The target was an exosome protein from a Thermoprotei archaeon, possibly a single domain of it.

Target sequence: MKRDAPIIVETFSHATEDIDKVKKAILALFPEEYHEKIKIEEEYVTGHWNNPIVILRVKIIGSLKDIFLKRFSHLLSNGDKDYLKRTLHLRLDNAKNLYLRIDKQAAYKGLIFLDERKDDVIKIKIPLVEKWSDKKRILEKLEKMGIVS

Starting minibinder sequence: QAERFRARKADGSNDWVRELLRAFGLSTDDEETLTLIRRALIRQGESIPVAEARAIAERAVRADQ

Predicted structure:
Amino acid sequence: MKRDAPIIVETFSHATEDIDKVKKAILALFPEEYHEKIKIEEEYVTGHWNNPIVILRVKIIGSLKDIFLKRFSHLLSNGDKDYLKRTLHLRLDNAKNLYLRIDKQAAYKGLIFLDERKDDVIKIKIPLVEKWSDKKRILEKLEKMGIVS
Amino acid sequence: QAERFRARKADGSNDWVRELLRAFGLSTDDEETLTLIRRALIRQGESIPVAEARAIAERAVRADQ
Repeated sequence: MKRDAPIIVETFSHATEDIDKVKKAILALFPEEYHEKIKIEEEYVTGHWNNPIVILRVKIIGSLKDIFLKRFSHLLSNGDKDYLKRTLHLRLDNAKNLYLRIDKQAAYKGLIFLDERKDDVIKIKIPLVEKWSDKKRILEKLEKMGIVS
Repeated sequence: QAERFRARKADGSNDWVRELLRAFGLSTDDEETLTLIRRALIRQGESIPVAEARAIAERAVRADQ
């Protein structure tokens, strides 16, 4: 049986932020008709300076994976698709998970900007479920998903 | 042939974005929203269909409502 690994969407909500606005930024990555089905998990942690942080996480499984990827590829700009292709080697781990970061403030406005910042981003982990490290097959899969051009 | 739009990359102000929104029947007082729209349009490339530019602007303006 093939592994059914979830797409993980994760971001921080700091004590000074409106957590509902951060949740809205996550939900904007999904079509509105699915928002009631999206379970946003909350994990409460203490940061390095003893500051409270909420980790917001969505585990996307089953048919929601294709729904998410279709919207993501639609919203991702042509410039960012090219940038992702050119920087792909920096975003894959040995287990063939693709790691992306997007601007949290842009996501709140329904816009997707790839972003390299450590903070104020939404992190996305996309398992590609590839047994081999064939770069050509990985690129073909990403093109089929619409994430690179 | 679909009408096409060209972003004004050399102009760092949001004035051309305000003009574009006005042409689409949209408006916003939020400079951050205008800046995000400008960045989104520039990221699409040199030339895009006007309908795509309108969709980008509408999504960002609608989020404030």

All structures and all effects of sequence changes were predicted by computation, not measured.

## Trial 1: R59L

R59L sent computed binding sharply down from the starting design, which served as the baseline. Binder Arg59, in helix 3, had rested against target Leu75 and hydrogen-bonded to the backbone of target Gly110. Leucine is shorter and has no side-chain donor, which may explain why the variant could not be placed reliably on the target.

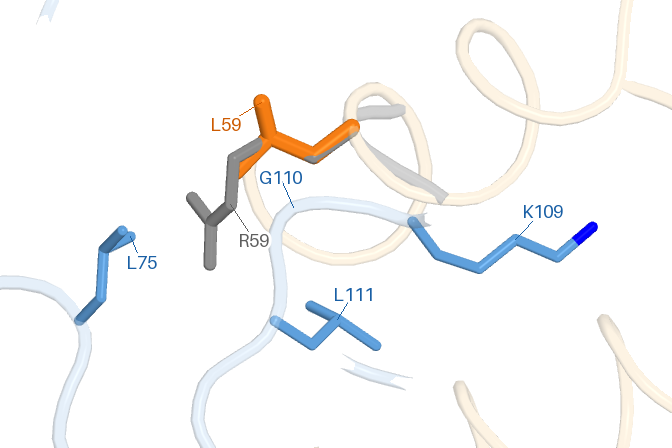
R59L near target Leu75, Lys109, Gly110 and Leu111, with the old side chain in gray, the new one in orange and target residues in blue. Here and below, any dashes link polar atoms that lie close in one sampled model; the discussion ignores those that don't recur across predictions.

## Trial 2: D30Y

D30Y made a far poorer predicted binder. Asp30, in a binder loop, had formed a salt bridge with target Lys109. Tyrosine replaced that negative charge with a bulky neutral ring, and no dependable arrangement of the complex emerged. Either the lost charge or the added size could have been responsible.

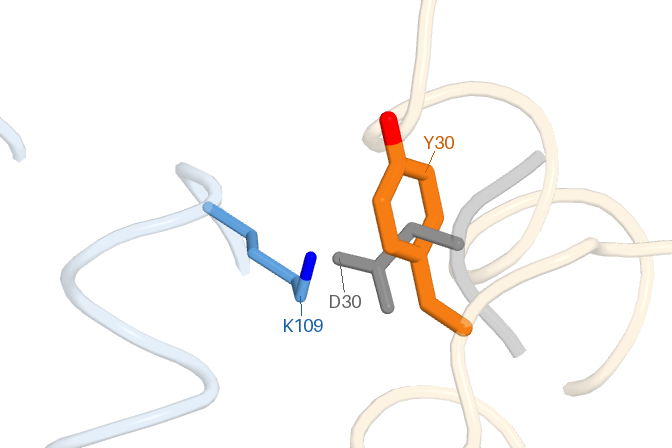
D30Y beside target Lys109.

## Trial 3: Q44E

With Q44E, computed binding went up, and the variant became the baseline. Like the glutamine, Glu44 in binder helix 2 lay against target Ser77 and hydrogen-bonded to the side chain and backbone of target Asn78. Its own backbone bond to Asn78 disappeared, while the backbone of binder Arg43 gained one to Ser77. A carboxylate, being a strong hydrogen-bond acceptor, may have suited this polar patch better.

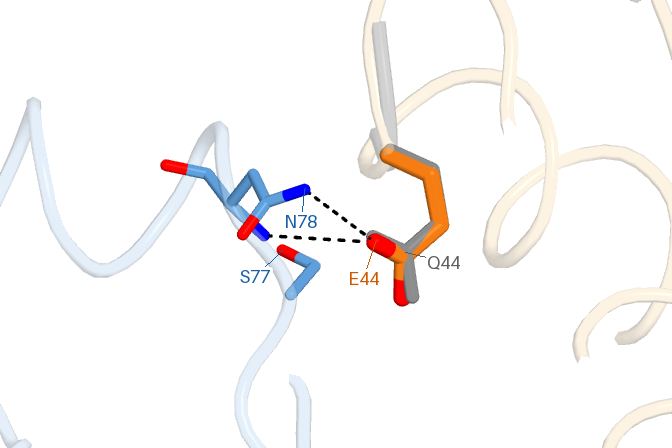
Q44E with target Ser77 and Asn78.

## Trial 4: L36Q

L36Q was predicted to destabilize the complex severely. Leu36, in binder helix 2, had packed against target Ala106 and Lys109. Glutamine put a polar amide at a site that probably favored a hydrocarbon side chain, and the binder's position became uncertain.

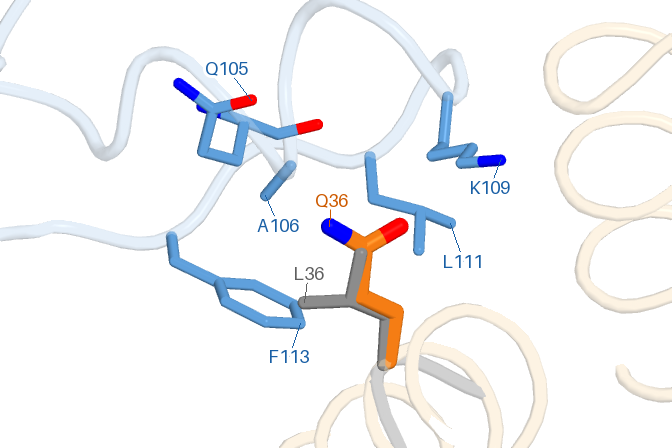
L36Q, overlaid on the baseline's pose, among target Gln105, Ala106, Lys109, Leu111 and Phe113.

## Trial 5: R59I

Computed binding fell steeply with R59I, and no trustworthy pose was found. Like leucine, isoleucine offered a nonpolar surface for target Leu75 but could not replace the arginine's hydrogen bond to target Gly110. Hydrophobic character alone appeared insufficient here.

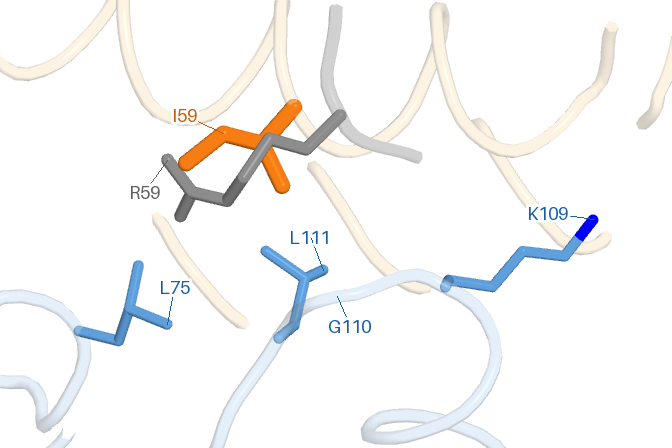
R59I near target Leu75, Lys109, Gly110 and Leu111.

## Trial 6: D64E

D64E left computed binding about level and was not kept. Asp64, near the end of binder helix 3, had formed a salt bridge with target Lys109, whereas the longer glutamate only grazed it. Binder Glu44 regained its backbone bond to target Asn78, but binder Arg43 lost its bond to target Ser77, and binder Arg62 its salt bridge to target Glu32. The salt bridge from position 64 therefore seemed dispensable.

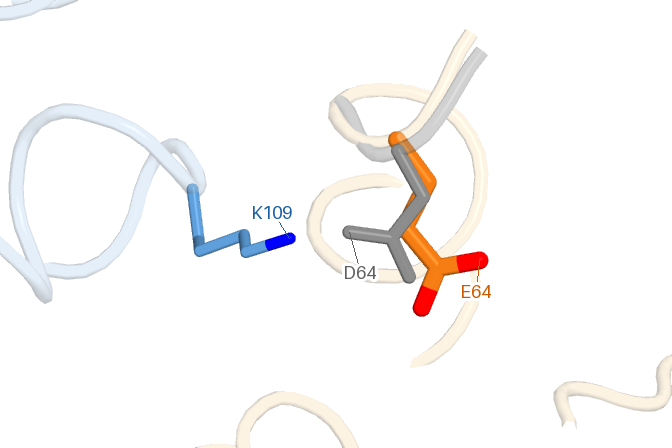
D64E beside target Lys109.

## Trial 7: L36A+R43G+E44I+A60I

L36A+R43G+E44I+A60I produced a much poorer predicted binder with no well-defined pose. In the baseline, binder Arg43 had formed a salt bridge with target Asp80, packed against Phe113 and made backbone bonds to Ser77 and Gly79. Binder Ala60 had shared a backbone bond with target Lys109.

The edits removed the Arg43 side chain, shrank Leu36, took away the polar group that Glu44 offered target Asn78 and added bulk at position 60. Glycine also tends to weaken helices. The loss could not be assigned to any one edit.

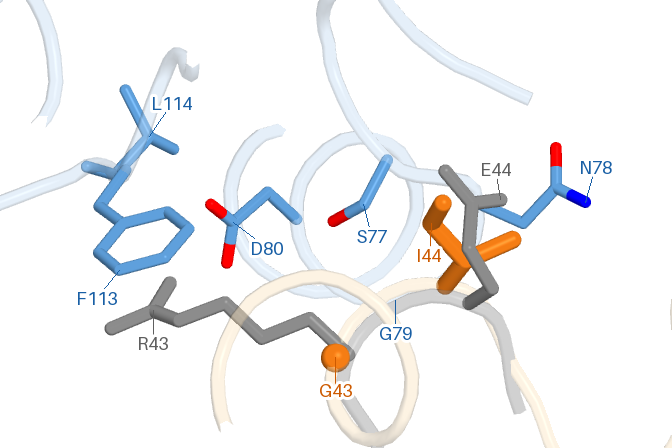
R43G and E44I, overlaid on the baseline's pose, with target Ser77, Asn78, Gly79, Asp80, Phe113 and Leu114.

## Trial 8: E46G

E46G was predicted to stabilize the complex and was carried into the baseline. Neither residue at this binder loop position made lasting contact with the target. Elsewhere, binder Arg43 gained a hydrogen bond to the backbone of target Leu114, and binder Arg62 lost its salt bridge to target Glu32. Glycine's conformational freedom may have let the end of helix 2 settle differently, an indirect effect that the contacts did not establish.

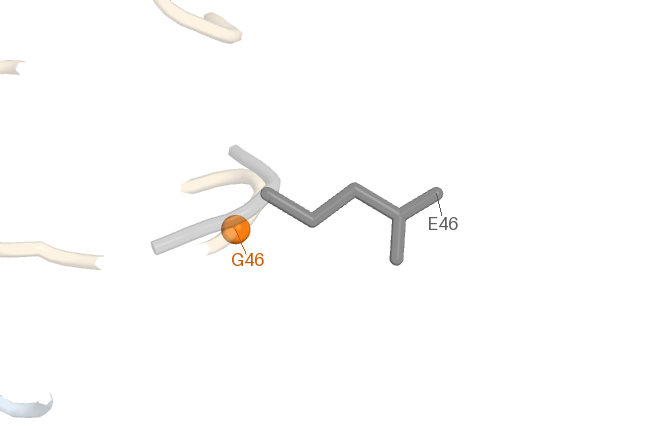
E46G, with no target residue close enough to be drawn.

## Trial 9: R39M

R39M made little difference to computed binding, so the baseline stood. Arg39, in binder helix 2, had paired with target Asp103 and leaned on target Phe113. Methionine kept the Phe113 contact but gave up the salt bridge, and binder Arg43 lost its bond to target Leu114. A long, flexible side chain against the aromatic ring appeared sufficient, even without a charge.

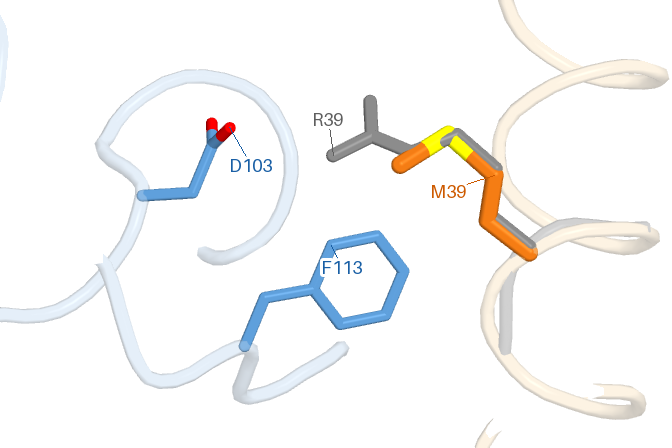
R39M with target Asp103 and Phe113.

## Trial 10: L36F

L36F drove computed binding far down, leaving the binder without a credible placement. Phenylalanine preserved the nonpolar character of Leu36, but its large, rigid ring may not have fitted against target Ala106 and Lys109. The site seemed to select for shape as well as hydrophobicity.

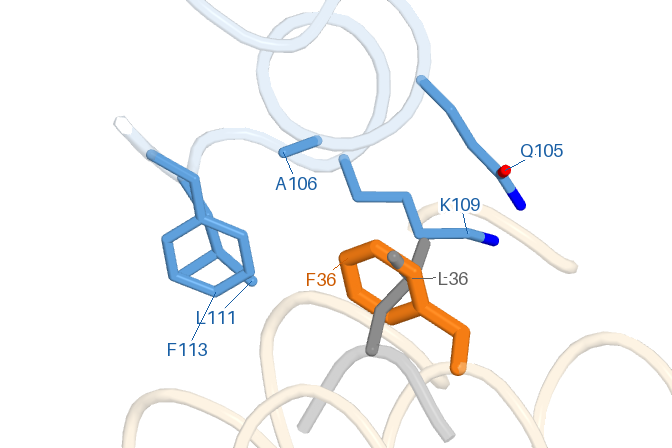
L36F among target Gln105, Ala106, Lys109, Leu111 and Phe113.

## Trial 11: R59N

The R59N variant was a far poorer predicted binder, and its pose was unresolved. Asparagine can donate hydrogen bonds, but it is uncharged and was probably too short both to lie along target Leu75 and to reach the backbone of target Gly110, as arginine had done.

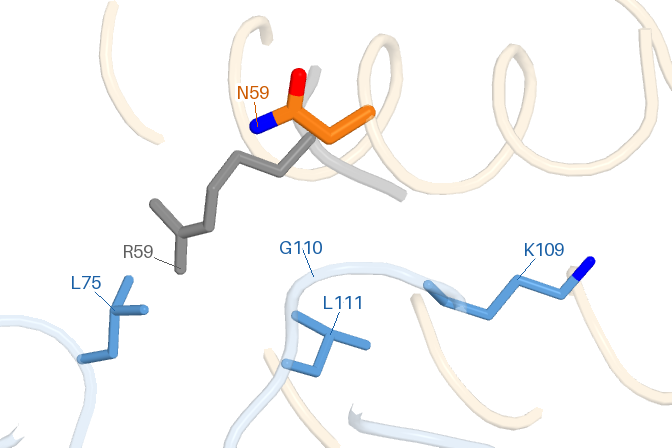
R59N near target Leu75, Lys109, Gly110 and Leu111.

## Trial 12: L36N

L36N was predicted to destabilize the complex greatly, with no reliable docking geometry. Asparagine resembles leucine in size and branching, but it is polar and less suited to a helix. Together with L36Q, this suggested that an amide could not replace leucine's nonpolar packing against target Ala106 and Lys109.

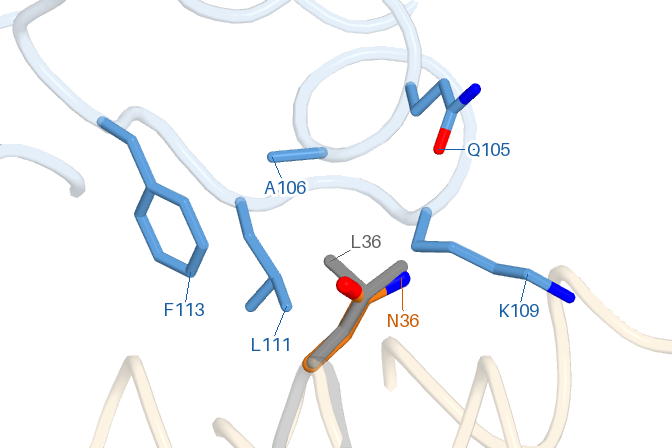
L36N, overlaid on the baseline's pose, among target Gln105, Ala106, Lys109, Leu111 and Phe113.

## Trial 13: R59Q

Under R59Q, computed binding dropped heavily and the pose was again uncertain. Glutamine is longer than asparagine, yet it too failed to stand in for the arginine that had contacted target Leu75 and Gly110. With nonpolar and amide replacements faring alike, the position seemed to need arginine's reach, its charged guanidinium group or both.

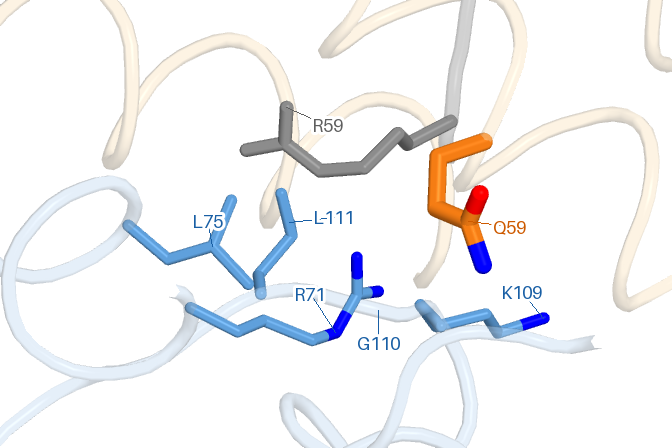
R59Q near target Arg71, Leu75, Lys109, Gly110 and Leu111.

## Trial 14: R22A

R22A was neither a better nor a poorer predicted binder, and it was not adopted. Position 22, in binder helix 1, had no persistent target contact as arginine or alanine. This was consistent with a charge that contributed little to the interface.

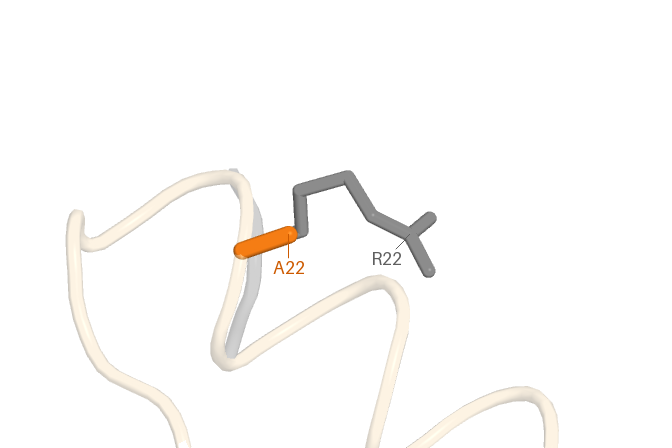
R22A, with no target residue near enough to be shown.

## Trial 15: L36I

L36I lowered computed binding, though less drastically than the other edits at this position. Ile36 still touched target Lys109 but traded Ala106 for Phe113. Target Leu111 meanwhile lost its contact with binder Ala40 and gained one with binder Ile56. Isoleucine branches closer to the backbone than leucine, which probably shifted the nonpolar cluster into a less favorable fit.

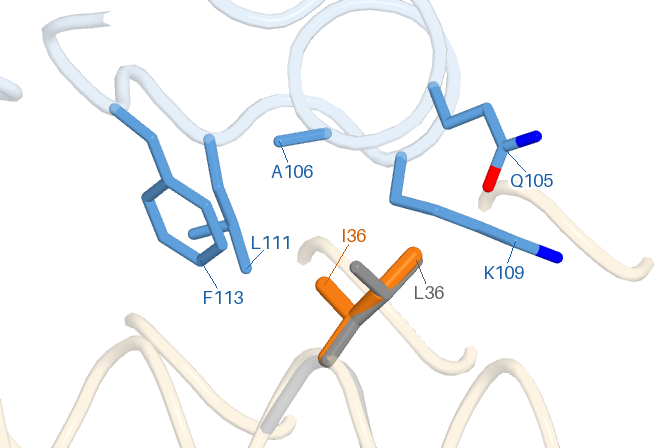
L36I among target Gln105, Ala106, Lys109, Leu111 and Phe113.

## Trial 16: A2P+G12D+A23E+R39M

Computed binding rose with A2P+G12D+A23E+R39M, and the baseline took on all four edits. Binder Met39 again kept the contact with target Phe113 without the salt bridge to Asp103, but this time binder Arg43 retained its bond to target Leu114. Loop positions 2 and 12 and helix 1 position 23 had no sustained target contact before or after.

Since R39M alone had been neutral, the gain probably involved the other edits, perhaps through stiffer loops or a more negative overall charge. The contacts did not explain it, and no single edit could be credited.

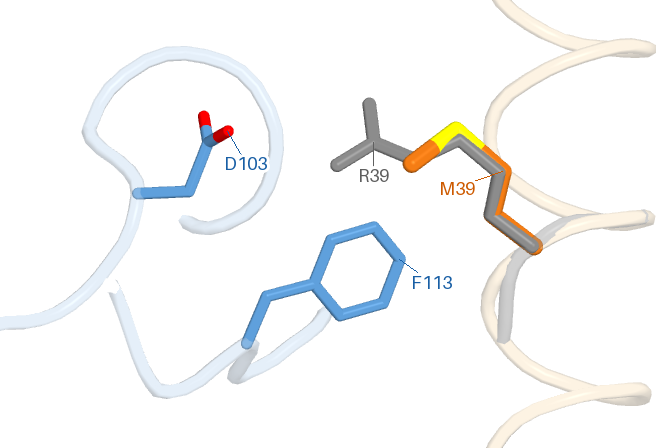
R39M with target Asp103 and Phe113.

## Trial 17: E52Q

With E52Q, computed binding stayed essentially unchanged, and the baseline was retained. Neither glutamate nor glutamine at this position in binder helix 3 engaged the target consistently, so removing the charge apparently mattered little.

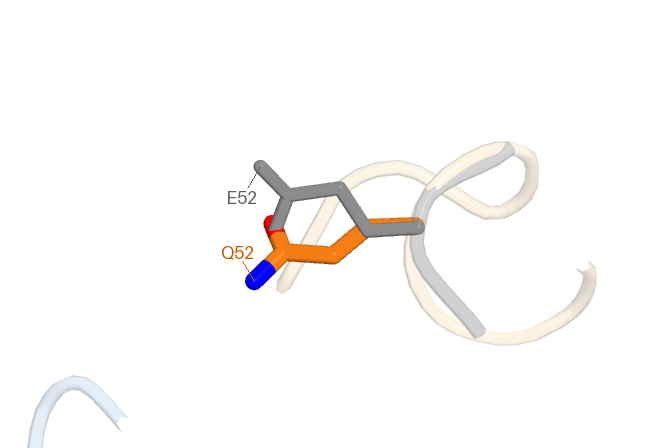
E52Q, with no target residue within drawing distance.

## Final design

The best design came from trial 16 and carried A2P+G12D+A23E+R39M+Q44E+E46G. It was a far better predicted binder than the starting design, with a confidently modelled interface.

Final sequence: QPERFRARKADDSNDWVRELLREFGLSTDDEETLTLIRMALIREGGSIPVAEARAIAERAVRADQ

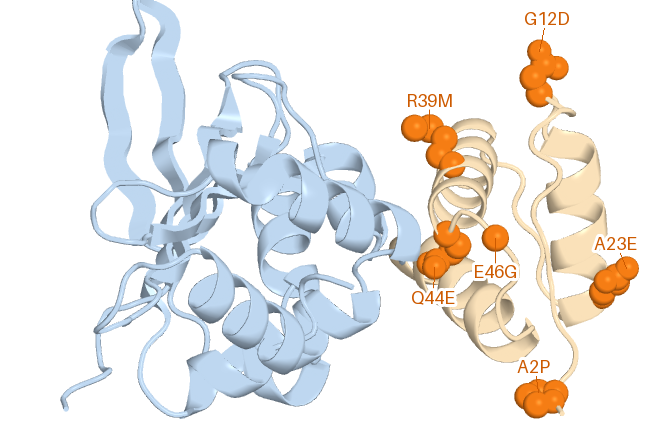
The whole final complex, with the target in pale blue, the binder in pale orange and side chains that differ from the start as orange spheres.

The predictions favored an interface carried by binder helices 2 and 3 and loop residue Asp30. Target Lys109 was its hub, meeting binder Asp30 and Asp64 through salt bridges, Thr33 and the Ala60 backbone through hydrogen bonds, and Leu36 and Ala63 through packing. Position 36 called for leucine's nonpolar shape against target Ala106, and position 59 for arginine spanning target Leu75 and Gly110. Position 30 preferred the small acidic aspartate to tyrosine, while position 64 tolerated either acid.

Along helix 2, the predictions favored glutamate at 44 for target Ser77 and Asn78, followed by glycine at 46 in the loop. Target Phe113 accepted either arginine or methionine at 39. Binder Ala40 covered target Leu111 and Phe113, and binder Arg43 linked target Asp80, Phe113 and the nearby backbone, although neither was tested alone. The changes to avoid, by these predictions, were polar, aromatic or beta-branched residues at 36, shorter uncharged residues at 59 and a bulky neutral ring at 30.